Side-chain replacements in a minibinder against Neolewinella YciE

The target is the ferritin-like metal-binding protein YciE from Neolewinella, possibly a single domain of it. The site is a mostly helical surface on which charged side chains surround a small nonpolar patch.

Target sequence: MKNLQGLLEHQLRDLYSAEGQYAEILPKMVAAASDSKLKAMFTDHLKQTKSQQDRVRQLLEDIDVKPGGVKCEAMAGLIKECQGMIDEDTTAAVKDAGLIAEAQRCEHYEISGYGTATKYAMTLGHDDMVEVLDAILDEESRFDEELNDLAIQEINQKAV

Starting binder, 64 residues: SNYIEDIIEKIIDIIIDIIEELEEEIEEEDDDEDEEDKEALEEAIDILDDILIELLEILVELDN

Here is the predicted structure of the unmutated complex.
Amino acid sequence: MKNLQGLLEHQLRDLYSAEGQYAEILPKMVAAASDSKLKAMFTDHLKQTKSQQDRVRQLLEDIDVKPGGVKCEAMAGLIKECQGMIDEDTTAAVKDAGLIAEAQRCEHYEISGYGTATKYAMTLGHDDMVEVLDAILDEESRFDEELNDLAIQEINQKAV
Amino acid sequence: SNYIEDIIEKIIDIIIDIIEELEEEIEEEDDDEDEEDKEALEEAIDILDDILIELLEILVELDN
């Protein structure tokens, strides 16, 4: 990589991979969750994740970059931990708490990634891209806050 | 879970596997894949995503 544009392109390809991997595990997290609000939140977030991946794909195509061919190893590790939580022999309440914890790790990885990509796009003057990335960042931040609130207010105390 | 939920979960797993295979086919295509083939695969994925989401929403309702 020779410049910030190349680094931006790498970040977008990494995020495209990350969103695809997250979309694969989310239905399994819905099935594993017991709390109905949590199931609904994961289901709604699957819709967001598919939309986010499609928006990242479009951004890459707009700048003549192939979306595939990069695997996000960080998200692969996080998804492996999601699967581990799904498979763990726990009570329903402990499972729900653990699934939120795993989902929030994925969200914070994406918040970091989209925040970084947004700042690169701003520096490079890609105003339309900034608008798209900032909207995705808002969606990820809001989902993280909702998970945090559900954990604090309802889920974690059931697991004590 | 009851046997209805078990059946729905198995169907969800099958749909996930199909979506993954279709996404891999889109990514494996190189310069020779025409745009109509990619659009057909993407449309198939969209239909499967809609079905997947509906099944997940049914699971949510059954747990209520």

The patch comprises target P27, V30 and A31, with target E24, K28, K39, K47 and K50 nearby. The binder meets this surface with two helices. Below, target residues are marked as such, and all others belong to the binder. Each variant is made from and compared with the current lead, initially the starting binder. All structures and binding outcomes here are computed, not measured.

1. With L56→A in helix 2, predicted binding is stronger. Leucine rests against target P27 and V30, whereas alanine meets target V30 and T43. I12 takes over from I16 at target P27, and D63 loses its salt bridge to target K39. The smaller side chain may let the helices settle more comfortably on the patch. This variant becomes the current lead.

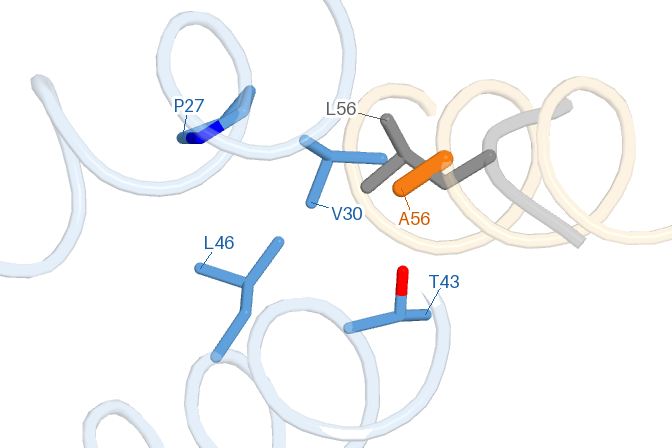
L56→A beside target P27, V30 and T43, with the old side chain gray, the new one orange and target residues blue. Throughout, dashed lines are the polar contacts of just the one model drawn; a bond that most other predictions lack is treated as absent in the text.

2. The helix 2 replacements E57→P and L59→A make the binder far less likely to bind, by the model. In the current lead, E57 pairs with target K47 and L59 covers target V30 and A31; the variant cannot be placed reliably. Proline may distort the helix and alanine may leave the patch exposed, but their effects are not separated.

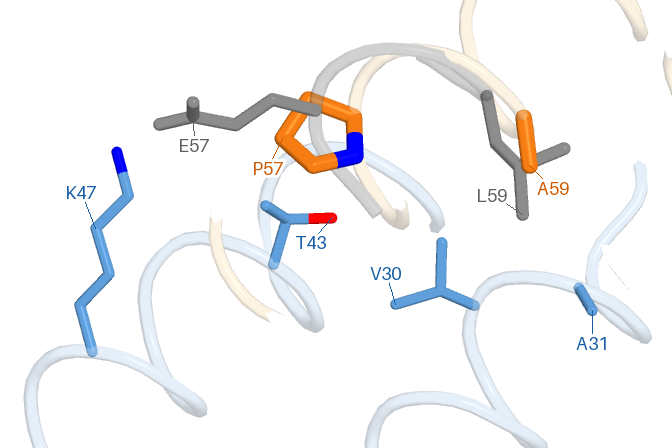
E57→P and L59→A laid onto the earlier pose, near target V30, A31 and K47.

3. Combining I16→L in helix 1 with D49→H in helix 2 is expected to help greatly. L16 keeps the contact with target K28 and also reaches target E24. H49 exchanges the aspartate's salt bridge to target K50 for hydrogen bonds and packing with both target E24 and K50. Histidine can donate and accept hydrogen bonds, which plausibly suits a position between opposite charges. The gain belongs to the pair, and both are carried forward.

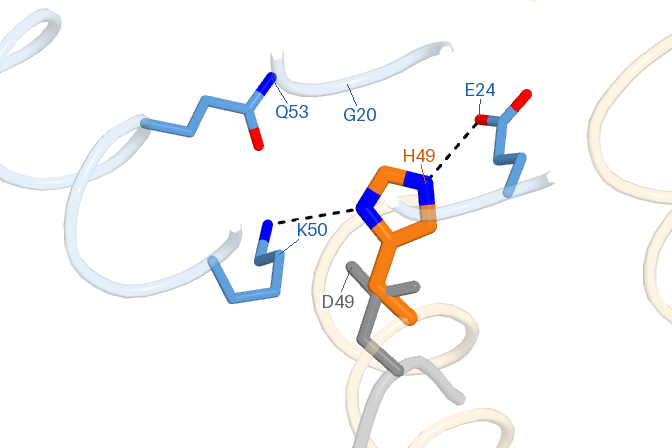
D49→H with target G20, E24, K50 and Q53.

4. Predicted binding is much weaker with L16→V and E57→K. Valine still touches target E24 and K28, but H49 loses its hydrogen bonds to target E24 and K50. At position 57, a salt bridge to target K47 gives way to two neighboring positive charges. Repulsion and the disturbed histidine could both contribute.

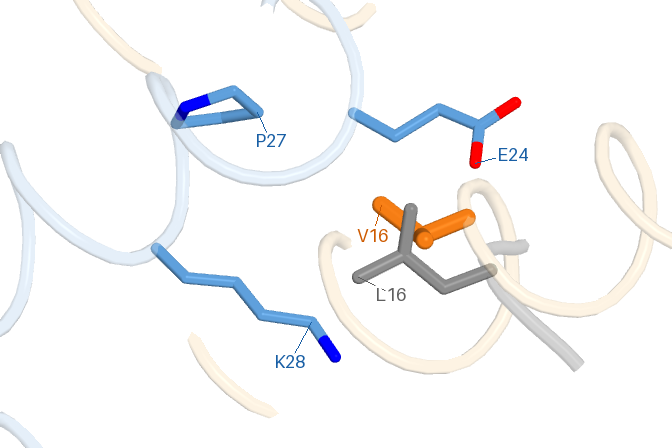
L16→V next to target E24, P27 and K28.

5. E57→W together with L59→S is predicted to be very harmful. No dependable bound arrangement emerges, so the new contacts are unknown. Tryptophan cannot reproduce the glutamate's salt bridge to target K47, and a small polar serine is probably a poor substitute for leucine over target V30 and A31.

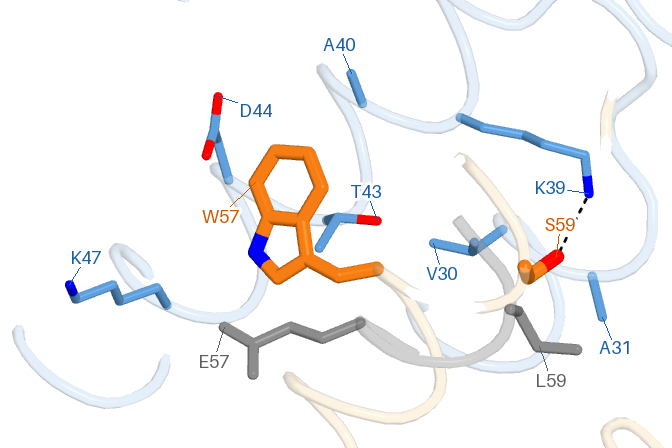
E57→W and L59→S with target V30, A31, T43 and K47.

6. D46→E and L52→F, both in helix 2, are expected to hurt considerably. Either acid at position 46 pairs with target K50. Phenylalanine extends beyond leucine's contact with target P27 to target V30 and L46, but the binder shifts, and E9, I12 and D13 lose their respective contacts with target A31, P27 and K28. The ring may be too bulky for helix 1 to stay seated, although it is not tested alone.

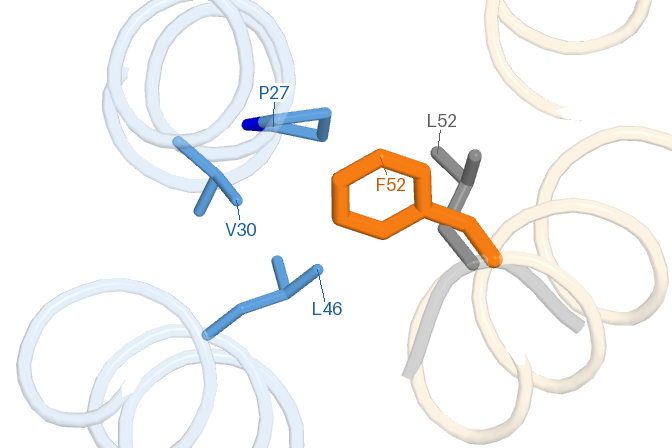
L52→F near target P27, V30 and L46, with the earlier binder laid onto the new pose.

7. A variant carrying L16→I and, at the C terminus, N64→Q is less likely to bind, by the model. Isoleucine retains leucine's contacts with target E24 and K28, yet H49 parts from target E24 and E20 comes near that like charge. Q64 loses a marginal contact with target S36. As in variant 4, a β-branched residue at position 16 accompanies lost histidine bonding, suggesting that leucine's shape supports this region.

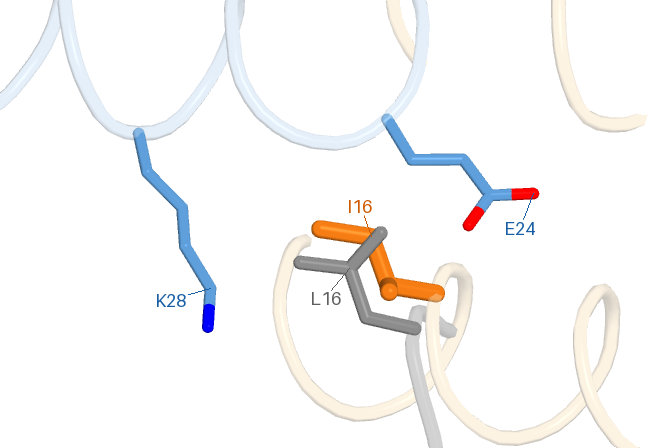
L16→I beside target E24 and K28.

8. L52→M alone makes predicted binding much weaker. Methionine lies against target P27 as leucine does, but the D13 salt bridge to target K28 and the H49 hydrogen bond to target E24 disappear. Nonpolar character is apparently insufficient here; leucine's compact, branched shape may set the spacing for nearby polar contacts.

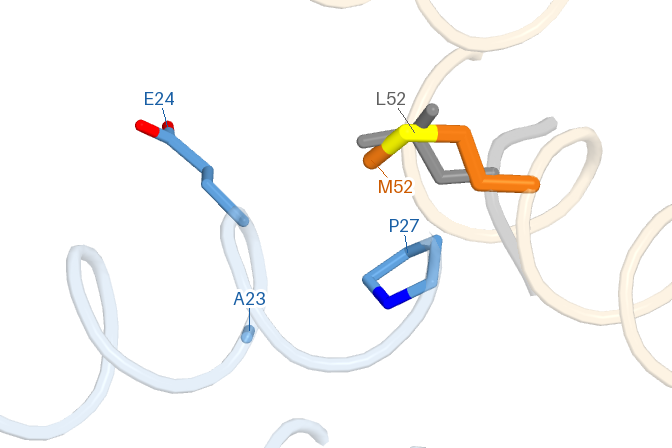
L52→M with target A23, E24 and P27.

9. D31→E in the connecting loop and E42→L in helix 2 are together predicted to be helpful. Position 31 has no lasting target contact with either acid. E42 grazes target P67, and leucine grazes both target Y16 and P67, while E35 loses a salt bridge to target K66. A nonpolar residue may suit these two rings, but such light contacts do not clearly explain the gain. Both replacements enter the current lead.

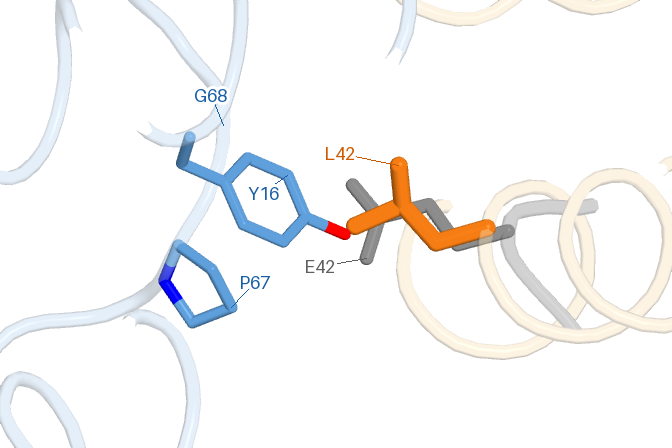
E42→L near target Y16, P67 and G68.

10. L59→I is predicted to be harmless, with no clear benefit. Isoleucine covers target V30 and A31 just as leucine does, so this position seems to accept either branched shape. A few added contacts, including a D63 salt bridge to target K39, bring no evident advantage, and the current lead keeps L59.

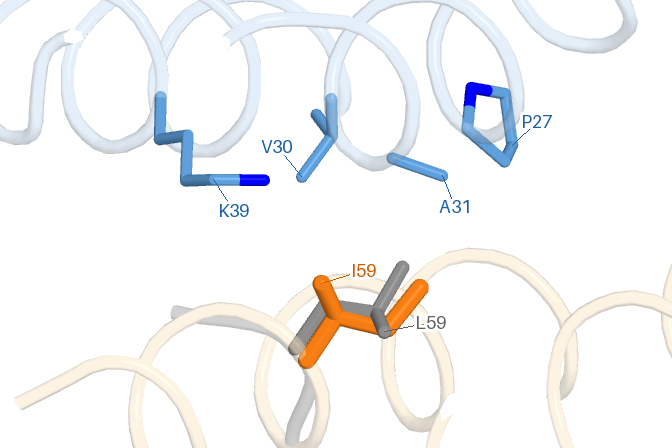
L59→I with target P27, V30, A31 and K39.

11. With L52→M and E57→S, the model makes binding far less likely. Methionine keeps the contact with target P27 and adds target E24, while serine only brushes target T43 and K47 in place of the salt bridge to the latter. Because L52→M is already very harmful in the prediction for variant 8, the cost of serine itself remains uncertain.

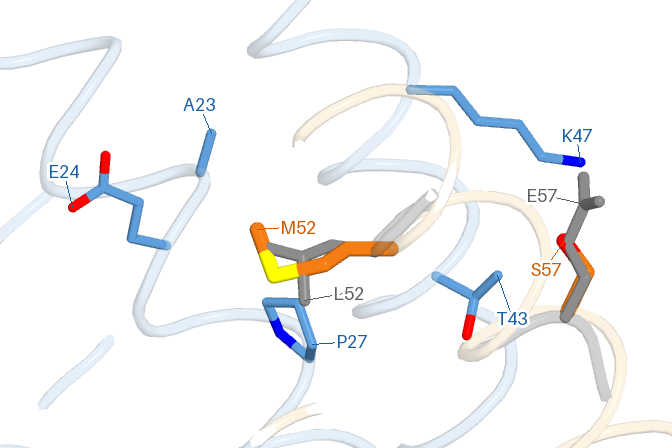
L52→M and E57→S beside target E24, P27, T43 and K47.

12. Predicted binding is about the same after E23→K in helix 1 and H49→F in helix 2. Lysine turns a like-charge approach to target E24 into a salt bridge. Phenylalanine lies against target A23, E24 and K50 but cannot form histidine's hydrogen bonds, and D46 loses a salt bridge to target R57. Gains and losses may cancel. Neither replacement is kept from this variant.

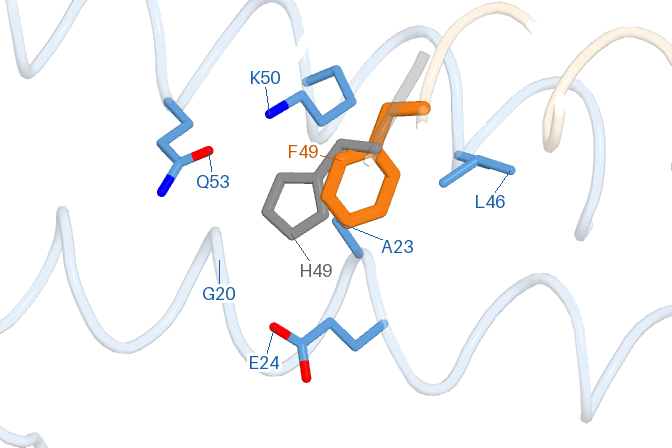
H49→F among target A23, E24 and K50.

13. I19→A in helix 1 combined with L59→P is expected to hurt greatly. Alanine scarcely reaches target E24, on which isoleucine rests, and proline gives up the contacts with target V30 and A31. V60 and D63 also lose their packing against target T43 and K39, respectively, consistent with proline unsettling the end of helix 2.

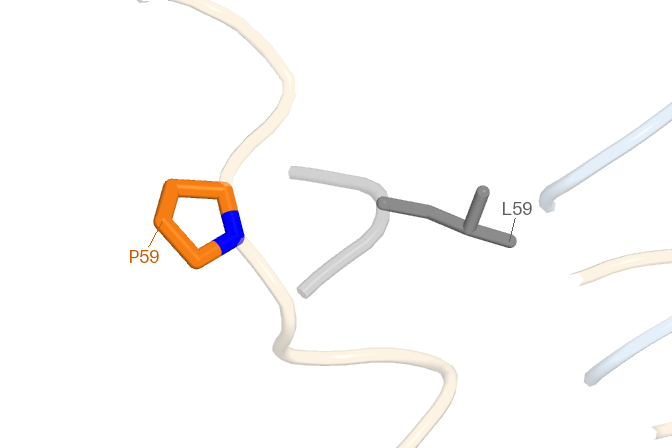
L59→P with the earlier binder laid onto the new pose and no target residue near enough to draw.

14. E9→I in helix 1 and E39→R in helix 2 leave predicted binding essentially unchanged. Glutamate and isoleucine both touch target A31, and neither residue at position 39 holds a steady target contact in this comparison. Extra nonpolar character at this edge of the patch seems to offer little, and the current lead stands.

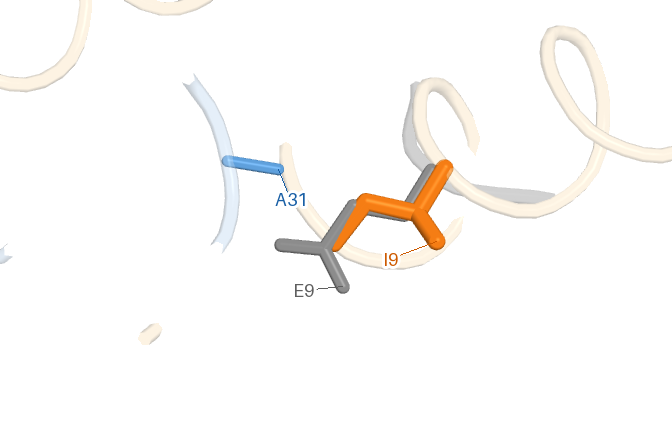
E9→I beside target A31.

15. The single replacement L52→K is predicted to be very harmful. Leucine sits on target P27, whereas the lysine variant has no trustworthy placement. A likely reason is the cost of burying a charge against a nonpolar ring, on a surface already rich in lysines.

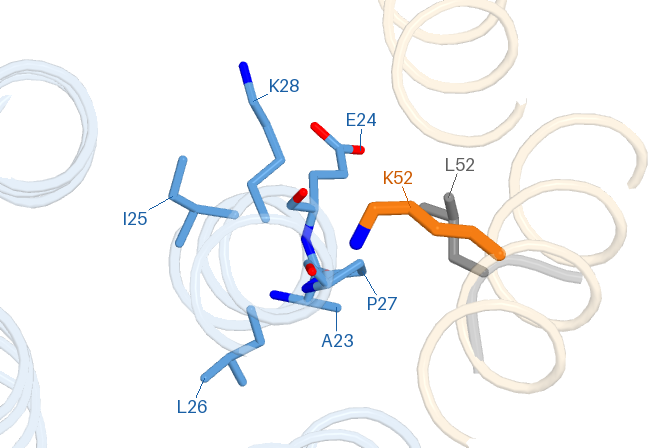
L52→K laid onto the earlier pose, near target E24, P27 and K28.

16. E9→S with L59→R gives much weaker predicted binding. Serine loses the contact with target A31, and arginine keeps target A31 but no longer covers target V30. I12, D13 and V60 also lose contacts with target P27, K28 and K39, respectively. A long cationic side chain probably fits the patch poorly, though serine may share responsibility.

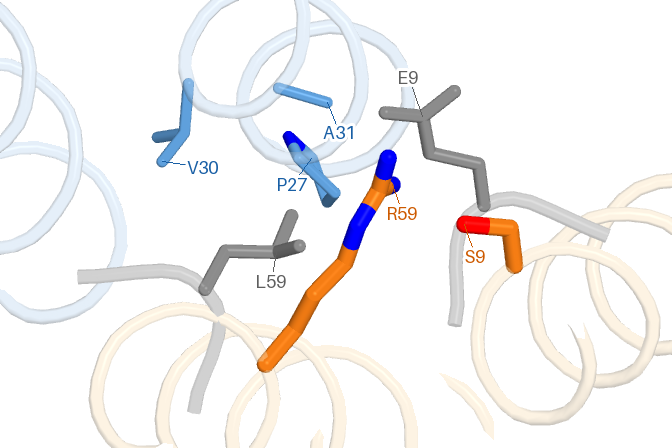
L59→R and E9→S with target P27, V30 and A31.

17. E23→K paired with E43→D in helix 2 makes the binder more likely to bind, by the model. K23 replaces a like-charge approach to target E24 with a salt bridge, and D43 pairs with target R57, whereas E43 has no steady partner. Both improve charge matching, but neither is isolated. The result fits the idea that H49→F offsets a benefit of lysine in variant 12. Both replacements are carried forward.

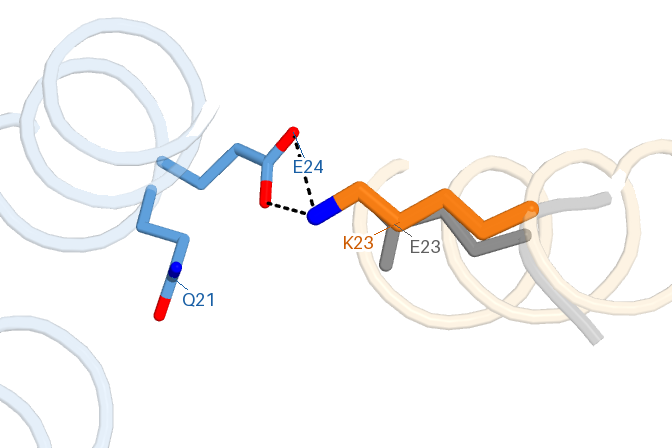
E23→K next to target Q21 and E24.

18. E35→S and D46→S, both in helix 2, are predicted to be neutral. Position 35 stays against target K66. S46 trades salt bridges with target K50 and R57 for a hydrogen bond to target K50, but it also removes a like charge near target D54. That relief, and a new salt bridge from D50 to target K50, may compensate. The current lead is retained.

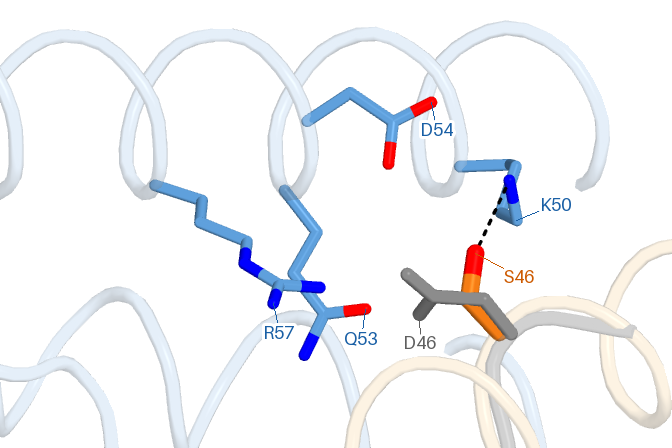
D46→S among target K50, Q53, D54 and R57.

19. On its own, E35→S is expected neither to help nor to hurt. Serine preserves glutamate's packing against target K66 and adds a hydrogen bond to it. Such a bond to a loop lysine, probably in competition with water, may be worth little. The replacement is not adopted.

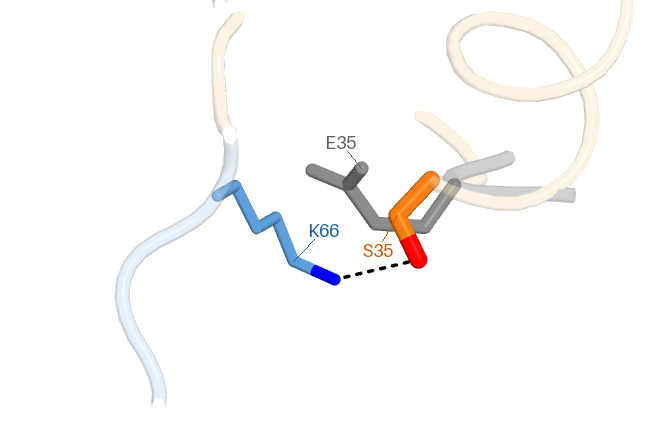
E35→S beside target K66.

The best design overall is variant 17, which carries I16→L, E23→K, D31→E, E42→L, E43→D, D49→H and L56→A. Its predicted binding is much stronger than that of the starting binder, and its interface is modelled with confidence.

Final binder sequence: SNYIEDIIEKIIDIILDIIEELKEEIEEEDEDEDEEDKEALLDAIDILHDILIELAEILVELDN

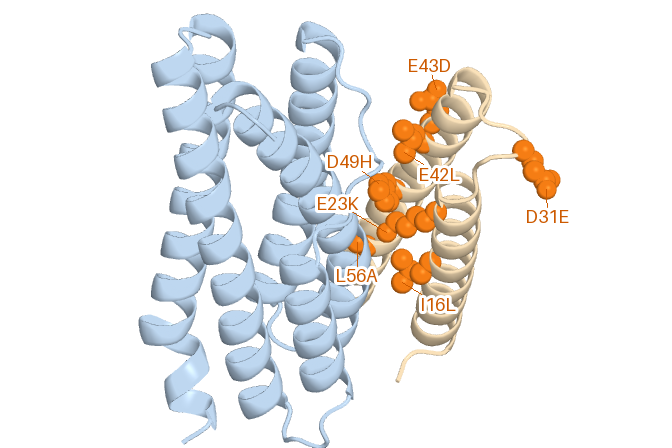
The whole final complex, with the target pale blue, the binder pale orange and side chains that differ from the start as orange spheres.

The predictions favor a closely fitted nonpolar center over target P27, V30 and A31: leucine at position 52, alanine rather than leucine at 56, and leucine or isoleucine at 59. I12, I53 and V60 add packing around it, although they are never varied. Beside this center, the favored combination is L16 against target E24 and K28 with H49 hydrogen bonding to target E24 and K50.

Farther out, the predictions favor complementary charges: lysine at 23 for target E24, and acids at 13, 43 and 57 for target K28, R57 and K47, respectively. This evidence comes from paired replacements and modelled contacts, so individual contributions are uncertain. Positions 9, 35, 39 and 46 appear more tolerant.

The clearest things to avoid are methionine or lysine at 52, each predicted to be very harmful alone. Paired replacements also argue against phenylalanine at 52, proline in helix 2, β-branched residues at 16, small or charged residues at 59, and loss or reversal of the negative charge facing target K47.